Q: The target is a DUF3108 domain-containing protein from the Bacteroidota/Chlorobiota group.

Target sequence: MLKTIAIILSGFSLILAQQEEQHVWKVVNADNGTKFWYDASSVDTMKADRFNIWILETYQPPKQYEGIDGDVFRAKTLYTINLTTVKYGILKVRYYDLSNKEIFSFDYDKPMPPESIRFPYPITDDSILFYLIKELFGPKGEKLPKIN

Starting minibinder: ELEEYMKKMTKSELMNFAINELHHRGWYGLIKGLSGLSRSKLKKLIKAFKEDDIDKEEAEEFFQ

Folding the sequences together gives this model.
């Protein structure tokens, strides 16, 4: 933390980006017309059968939820994925309005859930994660490095 | 297991666990009521989600 303060003066934009969950977005255009982005920077640290990945979605028209004040235009979700069991869990969520104001969030990684409850949900063939896995590991999956 | 994971969680941590379950189910309207639940009630709610896969009406009963 103290070294971060010294770096702020010489690398101001880098420090601000690290405080705001820094991402390198790559687009996926799914066969069903769904469009989303994944964080390519987390791919470099990915394990073969277990990994965490941020996914960005945008909503047109914006989504409205009872209990959330405002219209959701963008959503970031930190998924935790088990390729061996083909299941997932959700560790973090961020919803943003048109002005990029965060209007909803939660963190479920402190404490990190143990493996027996970390991946409770199946990855079905109609889910965004199915298309992510197809993009990363499908027949054309040479786009993603297999090892960090 | 589930009970061991929750055993030492603070109320804030239990609320985040419950929010995760409510978010997955799309029941955002119930989130505002979580702060009024005790740690014991939050654990029971989470257990009901994980073990009984309760529906929205059943979840709403925890806030009465």
């Amino acid at each position: 933390m103290l070294k971060t303060i010294a770096i702020i003066l010489s690398g101001f934009s880098l420090i601000l980006a690290q405080q705001e969950e820094q991402h390198v977005w790559k687009v996926v255009n799914a066969d069903n017309g769904t469009k989303f982005w994944y964080d390519a920077s987390s791919v470099d640290t990915m394990k073969a059968d277990r990994f965490n990945i941020w996914i960005l979605e945008t909503y047109q028209p914006p989504k409205q939820y009872e209990g959330i004040d405002g219209d959701v235009f963008r959503a970031k979700t930190l998924y935790t994925i088990n390729l061996t069991t083909v299941k997932y869990g959700i560790l973090k969520v961020r919803y943003y309005d048109l002005s990029n104001k965060e209007i909803f969030s939660f963190d479920y990684d402190k404490p990190m859930p143990p493996e027996s409850i970390r991946f409770p949900y199946p990855i079905t063939d109609d889910s965004i994660l199915f298309y992510l896995i197809k993009e990363l590991f499908g027949p054309k999956g040479e786009k993603l490095p297999k090892i960090n | 297991e589930l009970e061991e994971y929750m055993k030492k969680m603070t109320k804030s941590e239990l609320m985040n666990f419950a929010i995760n379950e409510l978010h997955h189910r799309g029941w955002y309207g119930l989130i505002k009521g979580l702060s009024g639940l005790s740690r014991s009630k939050l654990k029971k709610l989470i257990k009901a989600f994980k073990e009984d896969d309760i529906d929205k009406e059943e979840a709403e009963e925890f806030f009465q």

A: Every structure and effect here comes from comparing computed models of the complex, not from measurement.

Q: What does Gly29→Ser + Lys50→Phe do to the binder?

A: The pair is predicted to be neutral, so the starting design stays the incumbent. Ser29, in helix 3, keeps glycine's backbone hydrogen bond to target Glu66 and adds packing there. Phe50, in helix 4, rests on target Ile117 and Pro120, which lysine only grazed, yet the added contact brings no clear gain.

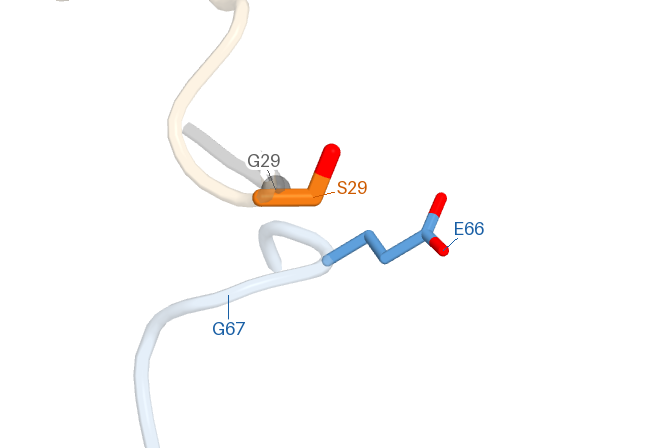
Gly29→Ser beside target Glu66 and Gly67, with old side chains gray, new ones orange and target residues blue. Each close-up shows one of several predicted models, with close polar atoms joined by dashes; the text follows the consensus of the predictions, so the two can differ.

Q: And Glu13→Phe, in helix 2?

A: It is computed to be strongly unfavorable. Glu13 lies against target Pro111, and with phenylalanine the binder has no reliable placement. A rigid ring may fit poorly there.

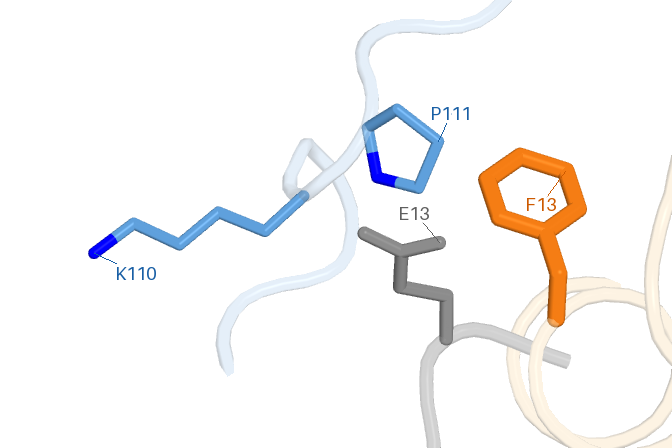
Glu13→Phe near target Lys110 and Pro111.

Q: How does Asn20→Tyr + Lys56→Val fare?

A: Predicted binding is much weaker, with no dependable docking. Asn20 hydrogen-bonds to the backbone of target Ile90 and sits against Phe106 and Tyr108, where tyrosine may be too large. Lys56, in helix 5, only brushes target Glu66, but its share of the loss is unknown.

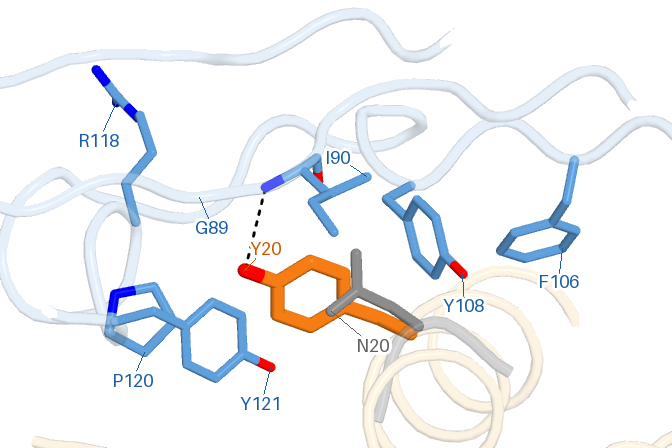
Asn20→Tyr among target Ile90, Phe106, Tyr108 and Tyr121.

Q: What about Tyr5→Thr + Lys50→His?

A: This is expected to reduce affinity sharply, and the binder's position becomes uncertain. Tyr5, in helix 1, covers target Tyr108, the Pro111 to Pro114 loop and Ile117. Threonine probably cannot span that surface, though the peripheral His50 may also contribute.

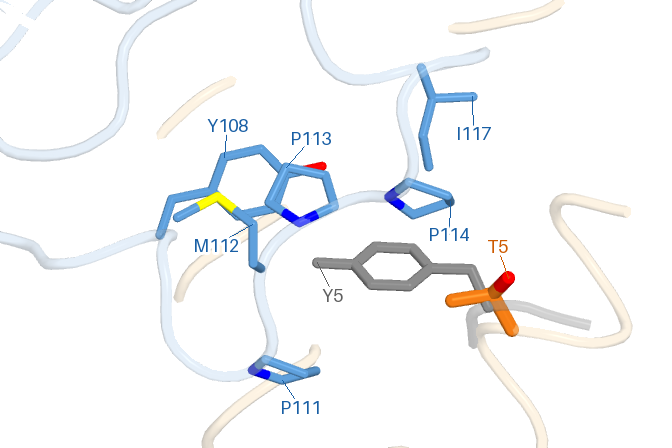
Tyr5→Thr overlaid on the earlier pose, by target Tyr108, Pro111 to Pro114 and Ile117.

Q: Next is Glu13→Leu + His24→Phe + Lys50→Leu + Lys56→Arg.

A: The set is predicted to be highly deleterious and gives no trustworthy complex. It replaces Glu13 on target Pro111, His24 on target Tyr121 and both marginal lysines, so the cause cannot be singled out.

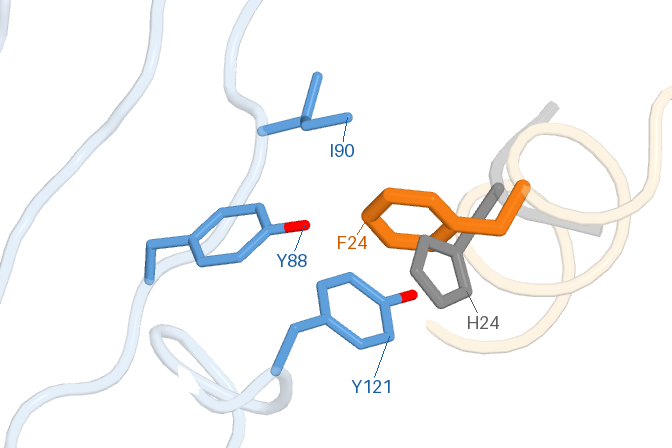
His24→Phe near target Tyr88, Ile90 and Tyr121.

Q: What comes of His23→Val + Tyr28→Phe?

A: Predicted binding is stronger, and this becomes the incumbent. Both positions give up hydrogen bonds to target Tyr95. Val23, in helix 2, keeps target Val93 and Phe106 and adds Phe104. Phe28, in helix 3, keeps target Tyr65, Ile68, Tyr95 and Phe104 and adds Gly67. This greasy patch seems to prefer nonpolar partners, which shed water cheaply, though the credit cannot be divided.

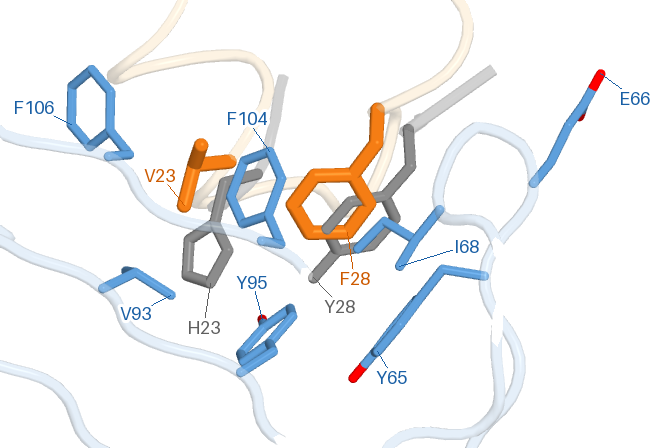
His23→Val + Tyr28→Phe against target Tyr65, Ile68, Val93, Tyr95, Phe104 and Phe106.

Q: From there, what about Leu2→Pro + Tyr5→Phe + Phe28→Tyr + Lys56→Tyr?

A: Together they are computed to be very unfavorable, leaving no credible pose. In the incumbent, Leu2 touches target Ile117 and Lys56 forms a salt bridge with target Glu66. Both are replaced while the ring hydroxyl leaves position 5 and returns to 28, so blame is unclear.

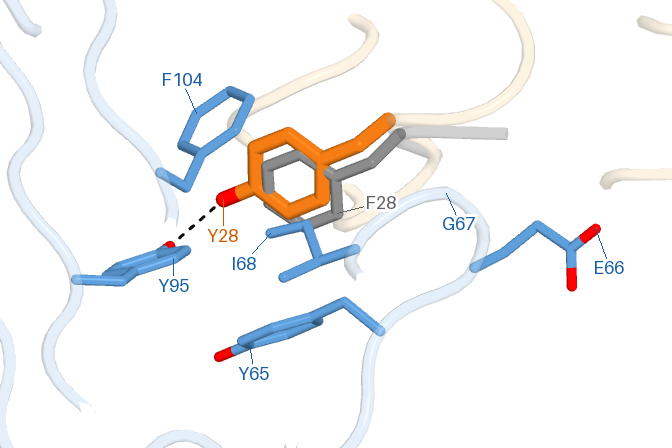
Phe28→Tyr near target Tyr65, Ile68, Tyr95 and Phe104.

Q: And Phe28→Gln alone?

A: Predicted binding is far weaker. Glutamine still reaches target Tyr65 and Ile68 and hydrogen-bonds to Tyr95, but loses the packing on Gly67, Tyr95 and Phe104. Distant hydrogen bonds from binder Tyr5 and Asn16 also go. A polar bond apparently cannot replace the ring's broad surface.

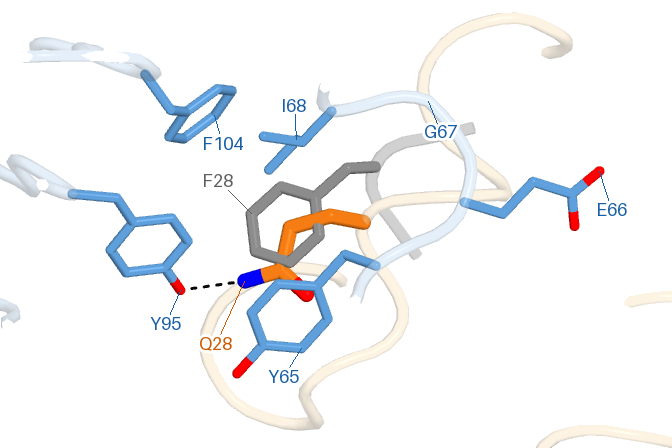
Phe28→Gln among target Tyr65, Gly67, Ile68, Tyr95 and Phe104.

Q: What follows from Glu13→Met + Ile19→Gly?

A: A large drop in affinity is expected, with no settled binding mode. Glu13 lies against target Lys110 in the incumbent, and Ile19 against target Phe106. Methionine removes a complementary charge, while glycine removes packing and may loosen helix 2.

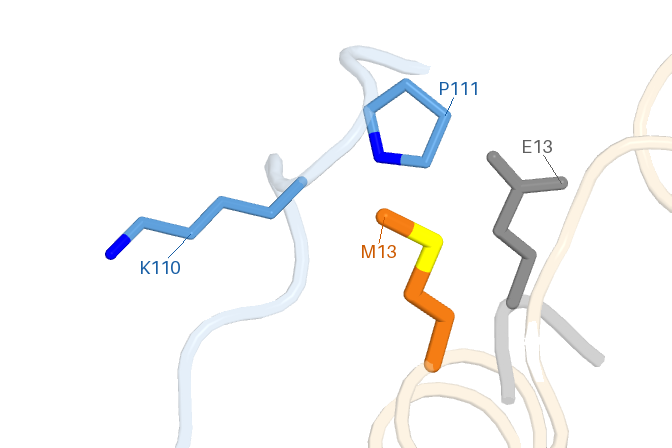
Glu13→Met beside target Lys110 and Pro111.

Q: How about Glu13→Gln + Phe17→Met + Phe28→Asn + Gly29→Gln?

A: This candidate is predicted to be severely deleterious and cannot be placed reliably. It removes the Phe17 ring from target Tyr108 and Ile117, and the Phe28 ring from its patch. Given the glutamine result, Asn28 is a plausible culprit, though not an isolated one.

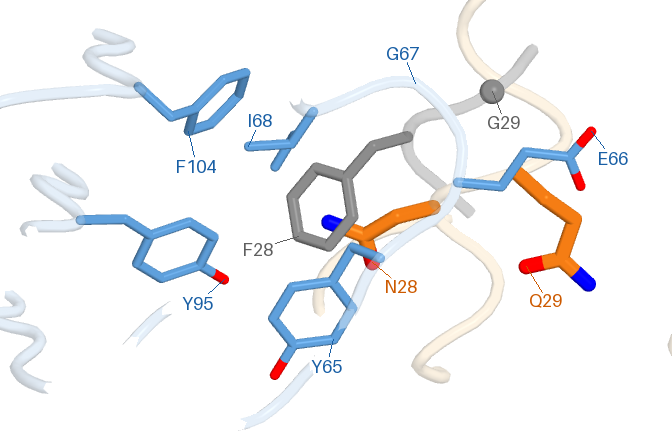
Phe28→Asn + Gly29→Gln near target Tyr65, Glu66, Tyr95 and Phe104.

Q: What does Tyr5→Phe do by itself?

A: It is expected to enhance affinity and is carried forward. Tyrosine's hydrogen bonds to target Tyr108 and the Pro111 backbone disappear, but the ring now packs on Pro111 and Met112 as well as Pro113, Pro114 and Ile117. Binder Met9 and Glu13 also settle onto Pro111. Without its hydroxyl, the ring probably seats better against this proline-rich loop.

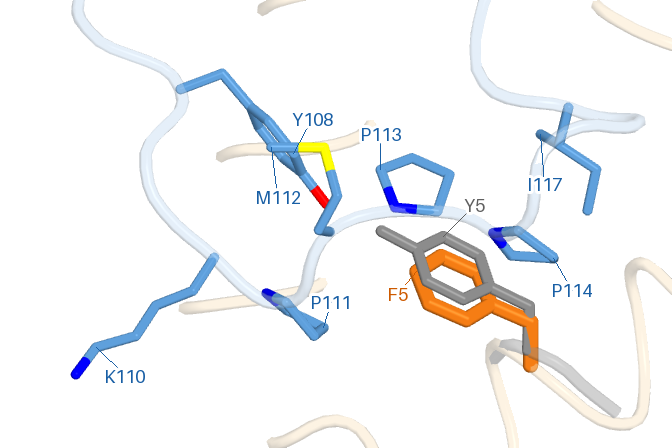
Tyr5→Phe along target Tyr108, Pro111 to Pro114 and Ile117.

Q: And Leu2→Gln + Val23→Ile?

A: Predicted binding falls steeply. Gln2 loses leucine's faint touch on target Ile117. Ile23 keeps target Phe106 but loses Val93 and Phe104, and binder Phe5 slips off Pro111 through Pro113. The extra carbon at 23 may disturb the fit, although Gln2 could share responsibility.

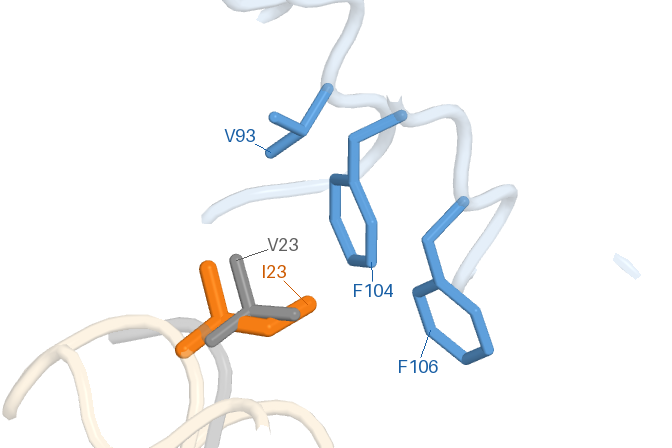
Val23→Ile beside target Val93, Phe104 and Phe106.

Q: What happens with Phe17→Ala + Phe28→Leu?

A: The pair is computed to be strongly unfavorable, and no convincing complex emerges. Alanine probably leaves a gap at target Tyr108, while leucine, though hydrophobic, lacks the flat face that Phe28 offers target Tyr65, Tyr95 and Phe104.

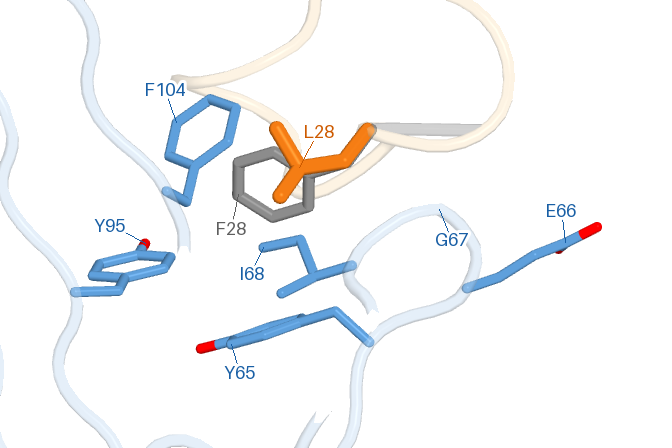
Phe28→Leu overlaid on the earlier pose, by target Tyr65, Ile68, Tyr95 and Phe104.

Q: Consider Asn20→Ser + Glu21→Ile + Gly26→Glu + Gly29→Ser.

A: These are predicted to be beneficial and give a new incumbent. Glu26, in a loop, packs on target Tyr65, which glycine hardly reached. Ser29 adds packing on target Glu66, and binder Phe17 regains Ile117. Ser20 stays on target Phe106 but gives up the Ile90 backbone bond, while Ile21 loses glutamate's hydrogen bond to target Tyr121 and merely skims it. New packing may outweigh the lost bonds, but no single change can be credited.

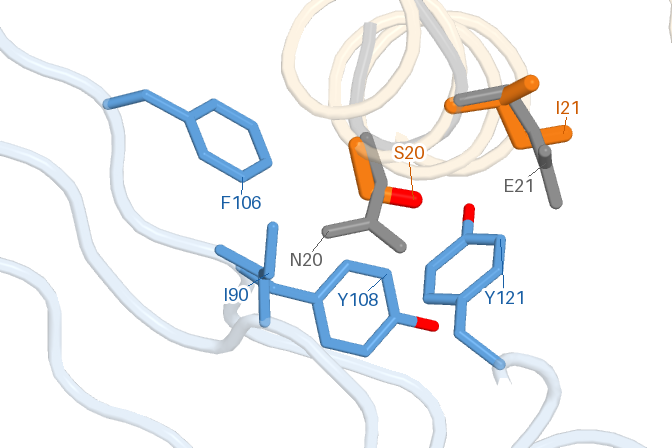
Asn20→Ser + Glu21→Ile near target Ile90, Phe106, Tyr108 and Tyr121.

Q: What of Glu13→Asp + Asn16→Val + Val23→Leu + Phe28→Tyr?

A: Affinity is expected to fall greatly. Asp13 gains a salt bridge to target Lys110, Tyr28 hydrogen-bonds to target Tyr95, and Leu23 keeps valine's partners. However, Val16 cannot make asparagine's bonds to the backbone of target Asp107 and Asp109, and binder Phe5 and Met9 leave Pro111. Those losses may outweigh the new polar contacts.

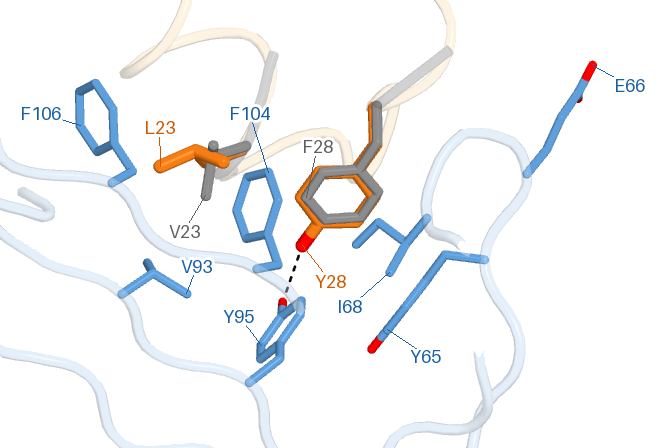
Val23→Leu + Phe28→Tyr against target Tyr65, Val93, Tyr95, Phe104 and Phe106.

Q: And Phe5→Trp + Glu13→Tyr + Ile19→Leu + Ile21→Val?

A: Predicted binding is much weaker. Trp5 keeps only target Ile117, losing Pro111 through Pro114, while the other changed positions keep their partners. That suggests tryptophan is too bulky for the loop, without ruling out the rest.

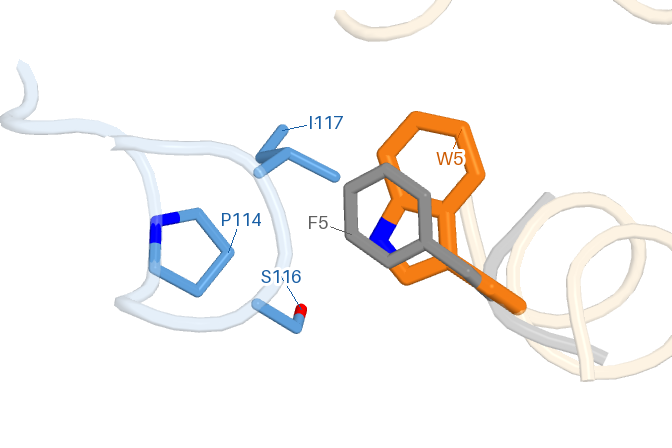
Phe5→Trp near target Pro114, Ser116 and Ile117, with the old binder overlaid on the new pose.

Q: What about Met15→Ile, in helix 2?

A: It is predicted to be neutral and is not kept. Neither side chain makes lasting contact with the target, which probably explains the indifference.

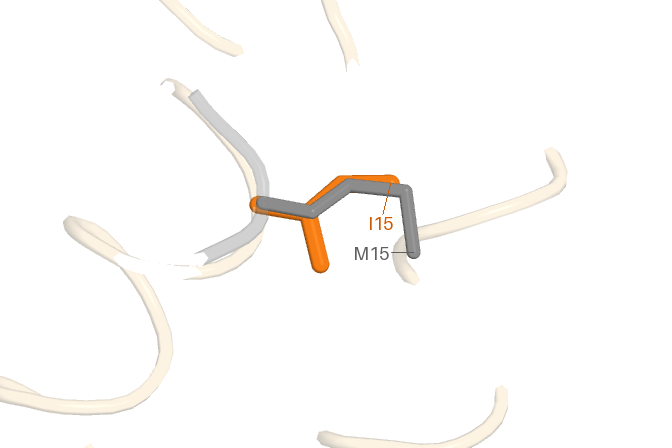
Met15→Ile, with no target residue close enough to draw.

Q: How does Glu13→Phe + Phe17→Met + Ser20→Ala + Ile21→Asp fare?

A: It is computed to be highly unfavorable, and the binder shifts. Phe13 scarcely reaches target Pro111, Met17 loses Ile117 and only grazes Tyr108, and Ala20 moves from Phe106 to Tyr108. Asp21 hydrogen-bonds to target Tyr121, but binder Phe5 loses Pro111 and Met112. Phe13 is a suspect, having been deleterious alone earlier.

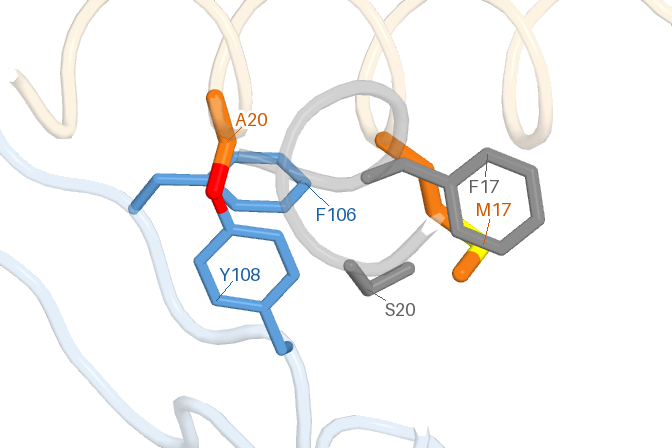
Phe17→Met + Ser20→Ala near target Phe106 and Tyr108, with the old binder overlaid on the new pose.

Q: Which design is best overall?

A: The incumbent carrying Tyr5→Phe + Asn20→Ser + Glu21→Ile + His23→Val + Gly26→Glu + Tyr28→Phe + Gly29→Ser. Its predicted binding is far stronger than the starting design's, and its interface is modelled with confidence.

Final sequence: ELEEFMKKMTKSELMNFAISILVHREWFSLIKGLSGLSRSKLKKLIKAFKEDDIDKEEAEEFFQ

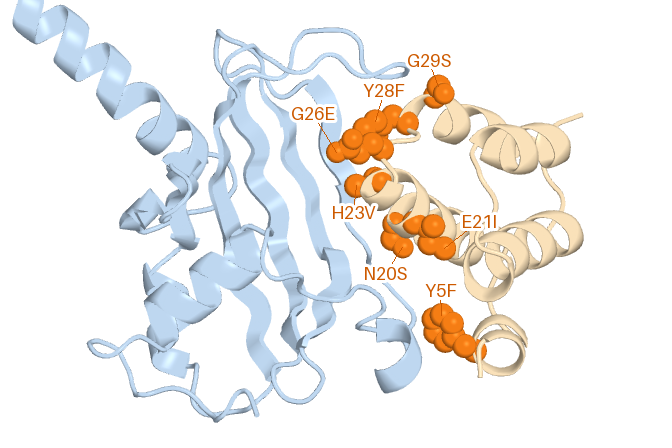
The final complex, with the target pale blue, the binder pale orange and side chains differing from the start as orange spheres.

Q: What does this target want from a binder?

A: The predictions favor closely fitted nonpolar side chains. Phenylalanine suits binder position 5, on the target's Pro111 to Pro114 loop and Ile117, and position 28, among target Tyr65, Ile68, Tyr95 and Phe104. Between them, compact Val23 meets target Val93, Phe104 and Phe106, supported by Ile19 and Ile31, while Phe17 covers target Tyr108 and Ile117.

Polar residues complete the modelled interface: Asn16 bonds to the target backbone, His24 to target Tyr88, and Lys56 and the Ser29 backbone to target Glu66, with Glu26 resting on target Tyr65. Glutamate is the safest choice at 13, since every candidate replacing it fares much worse.

The clearest things to avoid are glutamine at 28 and phenylalanine at 13. Combined changes also caution against threonine or tryptophan at 5, tyrosine at 20, larger side chains at 23 and losing the ring at 17. On the hydrophobic patches, the predictions favor snug packing over extra hydrogen bonds.